Minibinder variants against a sigma-70 family RNA polymerase sigma factor from Bryobacterales

Target sequence: MTTDFQSFYQQHSQTVFRTALRVTGNPADAEDVLQTVFMRLLKSDQRDNPRFAAEAYLRRAATNASIDIIRRRNSQNETSLELGRERAGPESTAFLKQRLREALSKIPPQDAELFCLKHLEGLSYEELSEQFGIERGTVASRLHRIRHTLQFEIAK

Starting binder, the first baseline: MSKEELELADEAVVMAVIFILSPNSSEIKSISKKEVKKISKVNFKYFDPHELDAIKFLKKNLK

Backbone model:
């Protein structure tokens, strides 16, 4: 690992950790995402690309890895969730965040990614259009449908 | 920004998302009002625009 990569890590690690923590709600999981994202980047040639946009790449990579983690946990913890549902009362922010993660786990991962990049990471429709290679109008219509699906899932 | 301020900024963003997805829930409205009171006392000089928009959205929709 070069000194240049160490400086790059120091500059960007907080962005990755915060992105992951917003999705996973778990510092240990956010640490795992941090390691996964930077190890993958270190093994790739992405930084050699003259069009490489570090923050955009890292936010998307962290979001994707975080969605993978919450989907795996939701499928593995169904019985545990039933036994542990009394840990947080309905008025706690922890409970509401868990309901959001459960809802995100029930929709296609590409939809969850688009939603999180728009609403948790604050990417514009133009930025999403560029990153996903789709028209801005298509981004807007997909996000509209995704929000309605998530509203239904959280209301359950 | 301090660690505490970063956590409050992230909390505001997540709570704004939850409110967008459940605007008619009295439970979510009650919890969101408590969170807005906590974050309204923080100096927002260093928050990015998305974080500030989340805070403004919560304040507008909880009055």
């Amino acid at each position: 690992m070069t000194t240049d990569f160490q400086s790059f890590y120091q500059q960007h690690s907080q962005t990755v950790f915060r992105t992951a923590l917003r999705v996973t709600g778990n510092p240990a999981d956010a640490e795992d995402v941090l390691q996964t994202v930077f190890m993958r980047l270190l093994k790739s040639d992405q930084r050699d690309n003259p069009r490489f946009a570090a923050e955009a790449y890292l936010r998307r990579a962290a979001t994707n890895a975080s969605i993978d983690i919450i989907r795996r946990r939701n499928s593995q913890n169904e019985t545990s969730l039933e036994l542990g549902r009394e840990r947080a009362g309905p008025e706690s922010t922890a409970f509401l965040k868990q309901r959001l993660r459960e809802a995100l786990s029930k929709i296609p991962p590409q939809d969850a990614e688009l939603f999180c990049l728009k609403h948790l990471e604050g990417l514009s429709y133009e930025e999403l259009s560029e990153q996903f290679g789709i028209e801005r109008g298509t981004v807007a219509s997909r996000l509209h449908r995704i929000r309605h699906t998530l509203q239904f899932e959280i209301a359950k | 920004m301090s660690k505490e301020e970063l956590e409050l900024a992230d909390e505001a963003v997540v709570m704004a998302v939850i409110f967008i997805l459940s605007p008619n829930s009295s439970e979510i409205k009650s919890i969101s009002k408590k969170e807005v009171k906590k974050i309204s006392k923080v100096n927002f000089k260093y928050f990015d625009p998305h974080e500030l928009d989340a805070i403004k959205f919560l304040k507008k929709n909880l009055k």

The structures and binding effects described here, however plausible, were computed rather than measured.

1. In this binder, Leu21Tyr/Ile28Val reduced predicted binding. Binder Leu21, in helix 1, had nestled among target Phe115, Arg147, Leu150, Gln151 and Ile154. Tyrosine added a hydrogen bond to target His119 but lost Leu150, and nearby binder Val17 lost target Leu100 and Leu120, suggesting that the ring fitted poorly. Binder position 28 still touched target Leu96. The baseline was kept.

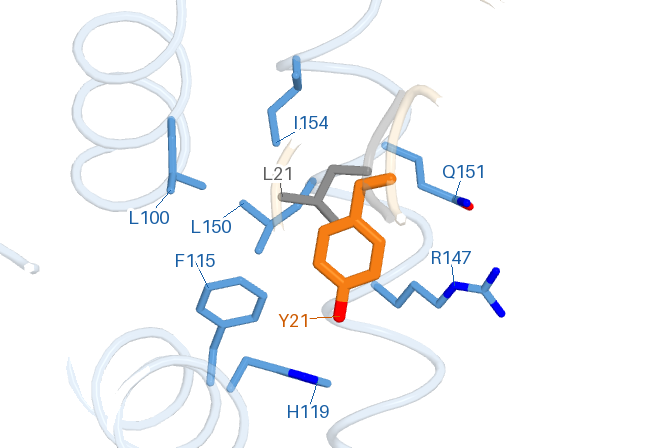
Leu21Tyr near target Phe115, His119 and Leu150, with the old side chain gray, the new one orange and target residues blue. Dashes in these pictures mark polar contacts in a single prediction; the discussion ignores those that don't recur across predictions.

2. The Glu11Trp/Val14Tyr variant was predicted to bind about as strongly as the baseline and was not adopted. In helix 1, binder position 11 traded a salt bridge with target Lys97 for contact with Thr93. Binder Tyr14 kept valine's contacts with target Arg22 and Lys97, reached Leu100 and hydrogen-bonded to the Arg22 backbone. Gains and losses may have cancelled.

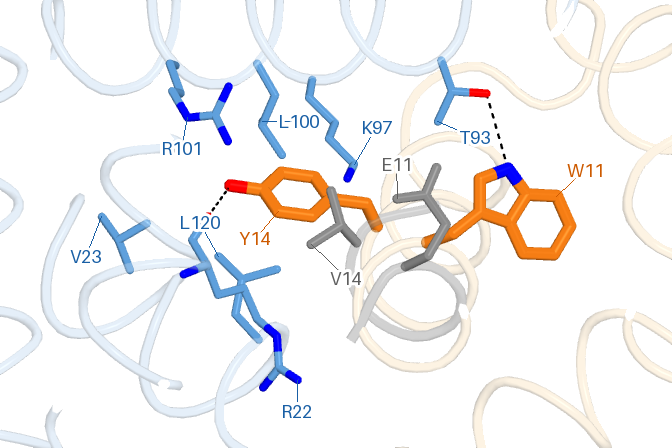
Val14Tyr and Glu11Trp with target Arg22, Thr93, Lys97 and Leu100.

3. Against the baseline, the Leu21Ala variant lost heavily on predicted affinity and was dropped. The complex could not be placed reliably, so there were no new contacts to compare. A lone methyl group probably could not fill the largely nonpolar site around target Phe115, Leu150 and Ile154, which marked the binder's leucine as a likely anchor.

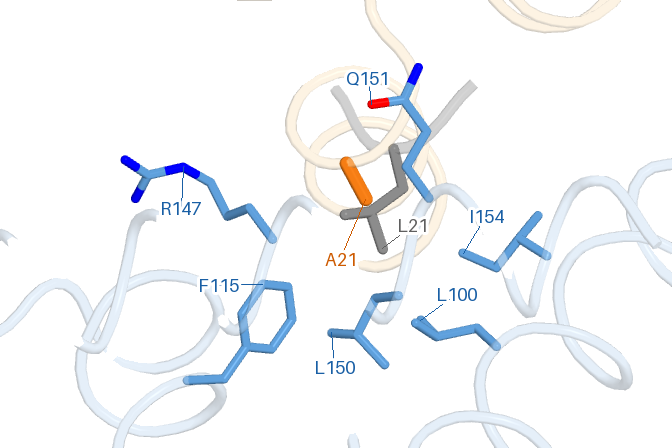
Leu21Ala with target Phe115, Leu150 and Ile154.

4. With Ile28Val, the binder's predicted affinity for the target rose, and this became the baseline. Both side chains lay against target Leu96 from binder helix 2, so the contacts did not explain the gain. The result did point to Leu21Tyr as the harmful edit in variant 1.

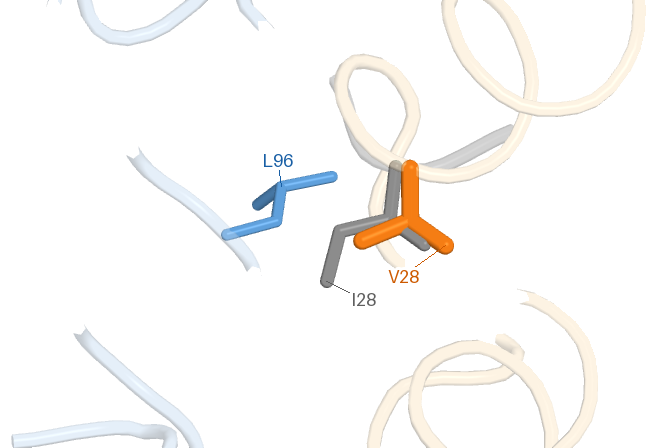
Ile28Val beside target Leu96.

5. Leu21Met/Glu35Met sharply reduced predicted binding and was discarded. Binder Met21 kept target Phe115 and Gln151, adding a backbone hydrogen bond to the latter, but lost Leu150 and Ile154. Binder position 35, in helix 2, only grazed target Thr93 before and after. Salt bridges from binder Asp10 to target Arg18 and Arg22 also disappeared. Unbranched methionine may have filled the leucine's site less well, though the edits were not separated.

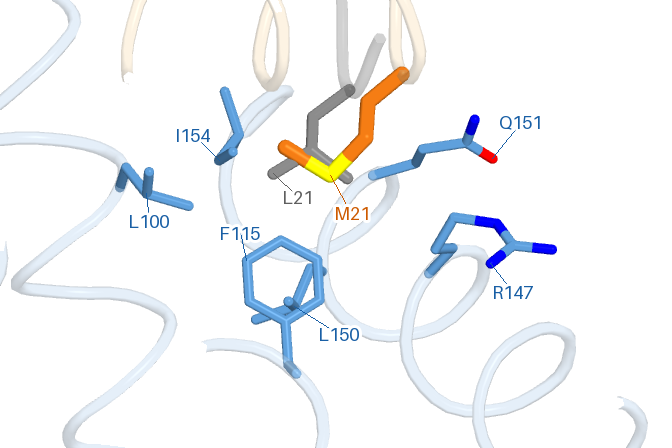
Leu21Met with target Phe115, Leu150, Gln151 and Ile154.

6. The Val17Leu/Ile18Leu variant was expected to bind far less strongly, and the baseline stood. In helix 1, binder Leu17 kept target Phe115, His119 and Leu120 but lost Leu100, while binder Leu18 retained isoleucine's contacts with target Leu96, Lys97 and Leu100. Binder His50 lost its hydrogen bond to the target His119 backbone. Since both edits preserved nonpolar character, shape was the likelier problem.

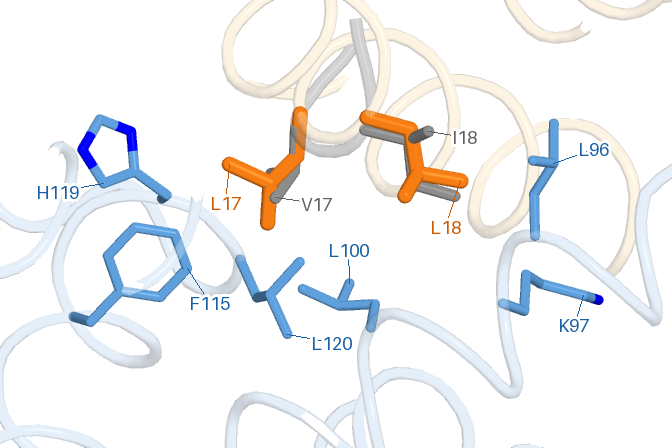
Val17Leu and Ile18Leu with target Leu96, Leu100, Phe115 and Leu120.

7. Against the baseline, the Asp10Ser/Glu27Gln variant won on predicted affinity and replaced it. In helix 1, binder Ser10 gave up aspartate's salt bridges with target Arg18 and Arg22 and settled against the target's Leu21. In helix 2, binder Glu27 had only brushed target Pro90, whereas glutamine hydrogen-bonded to its backbone. An amide can donate to a carbonyl, which a carboxylate cannot, but either edit could have supplied the gain.

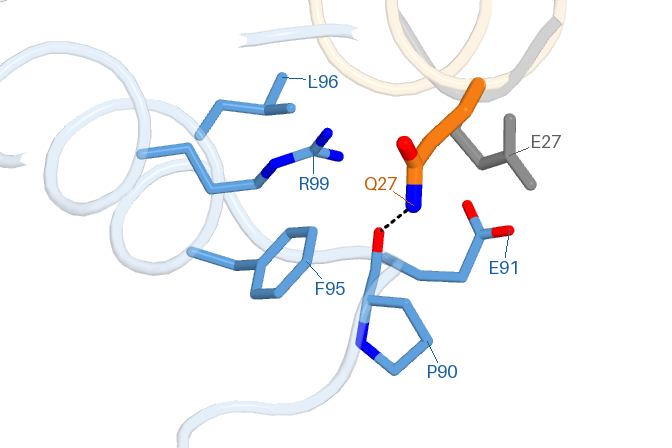
Glu27Gln near target Pro90 and Glu91.

8. With Lys3Leu/Ile31Phe, predicted affinity stayed roughly where it was, as did the baseline. Binder Leu3 added target Phe17 to lysine's contact with Pro27. In helix 2, binder Phe31 covered target Glu91, Ser92, Thr93 and Leu96, just as isoleucine had. Binder Glu35 gained a salt bridge with target Lys97, perhaps offset by the loss of binder Gln27's hydrogen bond and some helix 1 packing.

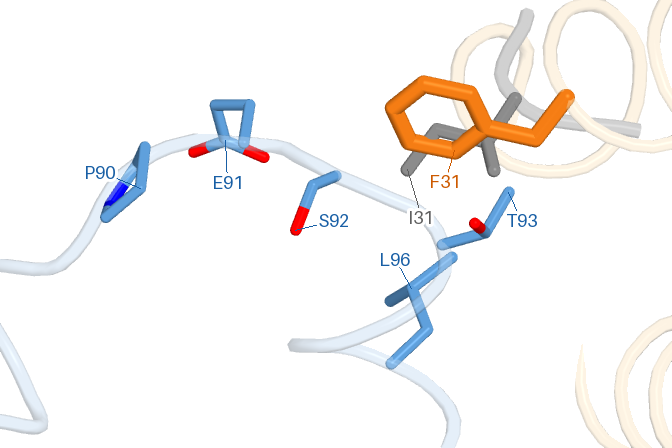
Ile31Phe with target Glu91, Ser92, Thr93 and Leu96.

9. In this binder, Tyr46Phe/His50Ile did not appreciably alter predicted binding and was set aside. Binder loop position 46 hydrogen-bonded to target Arg18 through its backbone, so the bond survived removal of the hydroxyl. In helix 3, binder Ile50 kept target Glu121 but lost histidine's contact with Gly122 and its hydrogen bond to the Leu120 backbone. Those interactions apparently contributed little.

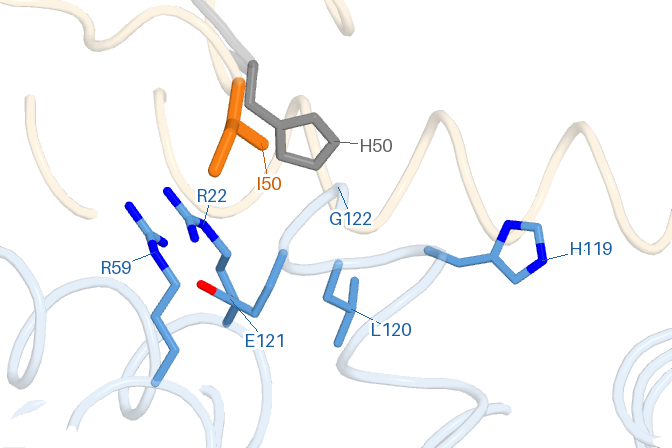
His50Ile near target Leu120, Glu121 and Gly122.

10. The Met15Phe variant was expected to bind about as strongly and was not carried forward. In helix 1, binder Met15 had touched target Thr93, and the ring extended this to Leu96 and Lys97. The broader contact brought no evident benefit.

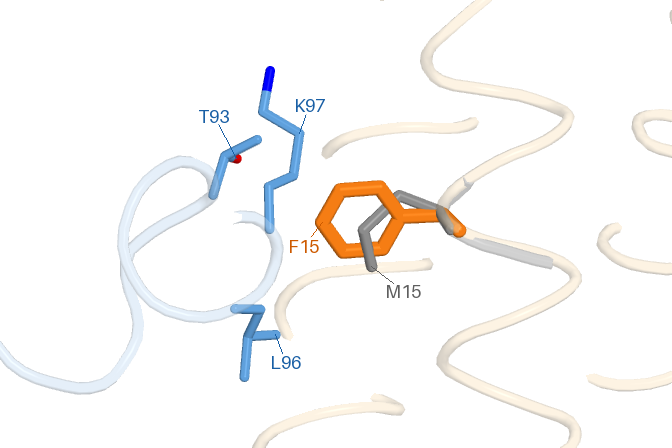
Met15Phe with target Thr93, Leu96 and Lys97.

11. Against the baseline, the Glu7Arg/Glu35Asp variant lost on predicted affinity and was dropped. Binder Glu7, in helix 1, had lightly touched target Leu21 and Pro27, while arginine found no stable partner. Binder Asp35 preserved glutamate's hydrogen bond to target Thr93. Binder Lys3 lost target Pro27 and binder Gln27 lost its hydrogen bond, so the cost may have been indirect.

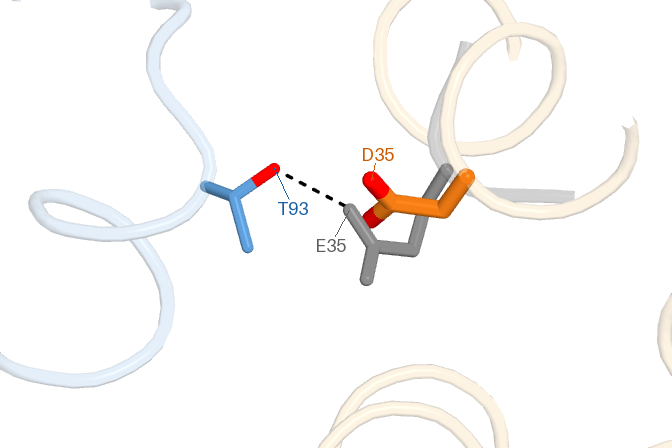
Glu35Asp beside target Thr93.

12. With Val17Ala/Glu51Ile, modelled affinity fell steeply, and the baseline was retained. Binder Ala17 still reached target Phe115 but no longer His119 or Leu120. In helix 3, binder Glu51 had formed salt bridges with target Arg18 and Arg22, whereas uncharged isoleucine merely skimmed Arg22. Lost packing, lost charge pairing or both could have been responsible.

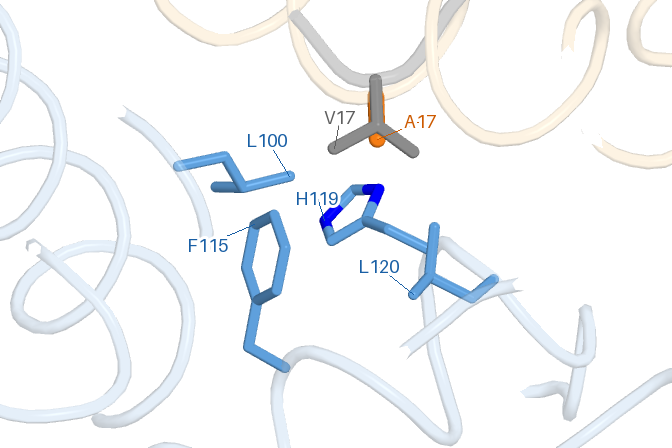
Val17Ala with target Phe115, His119 and Leu120.

13. Leu6Met/Leu21Arg greatly reduced predicted binding and was not kept. Binder Met6, in helix 1, matched leucine's contacts with target Gln14, Phe17 and Arg18. Binder Arg21 made a backbone hydrogen bond to target Gln151 but left Phe115, Leu150 and Ile154, and put its positive charge close to Arg147. Repulsion and lost nonpolar packing made this edit the likelier cause.

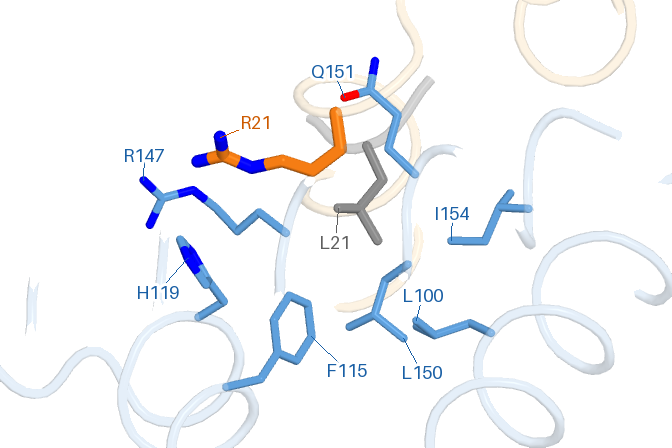
Leu21Arg with target Phe115, Arg147 and Gln151.

14. The Ser22Phe/Ile31Phe variant was predicted to bind more strongly and became the baseline. Binder Ser22, in the loop after helix 1, had scarcely reached target Ile154, while phenylalanine rested against both Gln151 and Ile154. Binder Phe31 again kept isoleucine's partners, and the salt bridge from binder Glu35 to target Lys97 returned. The tie in variant 8 hinted that Phe22 helped by covering more nonpolar surface, but it was never tested alone.

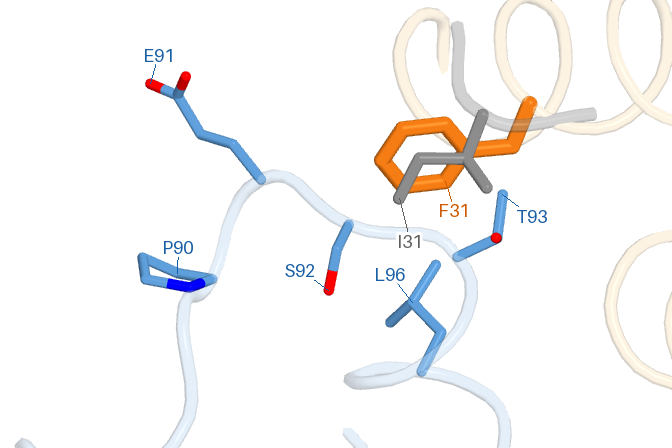
Ile31Phe against target Glu91, Ser92, Thr93 and Leu96.

15. Against the baseline, the Glu11Asp/Met15Phe variant roughly tied on predicted affinity and was not adopted. The shorter binder Asp11 kept the salt bridge with target Lys97 but lost glutamate's other interactions there and its bridge to Arg101. Binder Phe15 added target Thr93 to methionine's contact with Lys97. The bridge to Arg101 seemed dispensable in this combination.

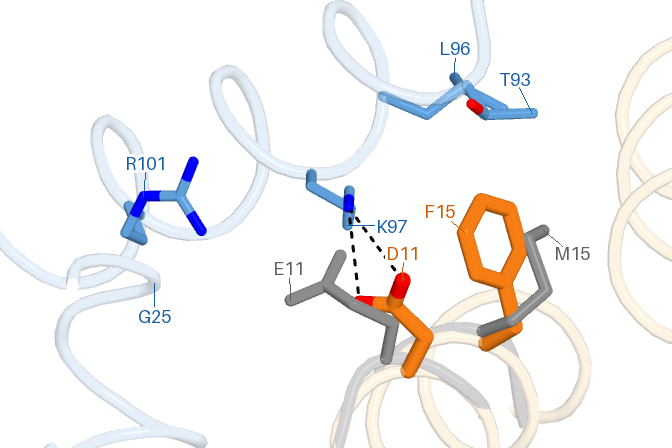
Glu11Asp and Met15Phe with target Thr93, Lys97 and Arg101.

16. With Met15Phe/Asp48Glu, predicted affinity fell, and the baseline stayed. Binder Phe15 spread from target Lys97 onto Thr93 and Leu96. In the loop before helix 3, binder Glu48 kept aspartate's salt bridge with target Arg22 and reached Arg18 and Arg59, but also approached the like-charged Glu55. Because Phe15 had appeared in variants that tied, the longer acid was the likelier liability, possibly through that repulsion.

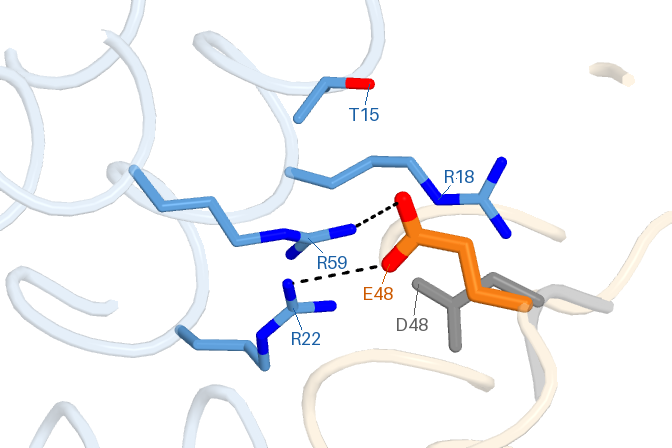
Asp48Glu among target Arg18, Arg22 and Arg59.

17. In this binder, Leu21Ser/Phe31Tyr severely reduced predicted binding and was discarded. Binder Ser21 only grazed target Phe115, Arg147 and Gln151, against which leucine had sat firmly. Binder Tyr31 kept target Thr93 but lost Glu91, Ser92 and Leu96. Small, polar serine probably left its site underfilled, as with alanine, although the tyrosine may have added to the loss.

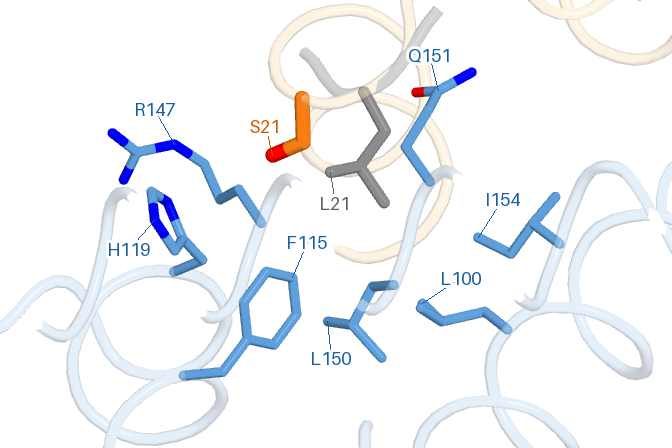
Leu21Ser with target Phe115, Arg147 and Gln151.

The best design overall was variant 14, carrying Asp10Ser/Ser22Phe/Glu27Gln/Ile28Val/Ile31Phe. Its modelled interface was confident, and it was predicted to bind far more strongly than the starting binder.

Final sequence: MSKEELELASEAVVMAVIFILFPNSSQVKSFSKKEVKKISKVNFKYFDPHELDAIKFLKKNLK

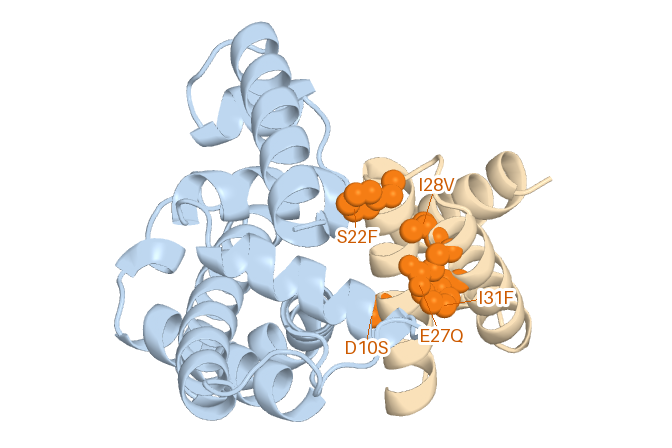
The final complex, with the target pale blue, the binder pale orange and side chains that differ from the start as orange spheres.

The predictions favored a closely fitted nonpolar face on binder helix 1. Leucine at position 21, by target Phe115, Arg147 and Gln151, appeared central, since every variant replacing it fared worse, whether with a small, flexible, aromatic or charged residue. Binder Val17 against target Phe115, His119 and Leu120, and binder Ile18 against target Leu96 and Lys97, also looked best left at their original size and shape, though they were edited only in pairs.

Around that core, the predictions favored binder Val28 over isoleucine, Phe22 by target Ile154 together with Phe31 over the target's Glu91 to Leu96 stretch, and neutral, polar Ser10 together with Gln27. The best design kept the acids Asp48 at target Arg22, Glu51 at Arg18 and Arg22, and Glu11 and Glu35 at Lys97, while binder positions 11, 15, 46 and 50 tolerated the edits tried in tied variants. The changes to avoid appeared to be underfilling the sites of binder residues 17 and 21, placing positive charge beside target Arg147, and extending an acid toward target Glu55.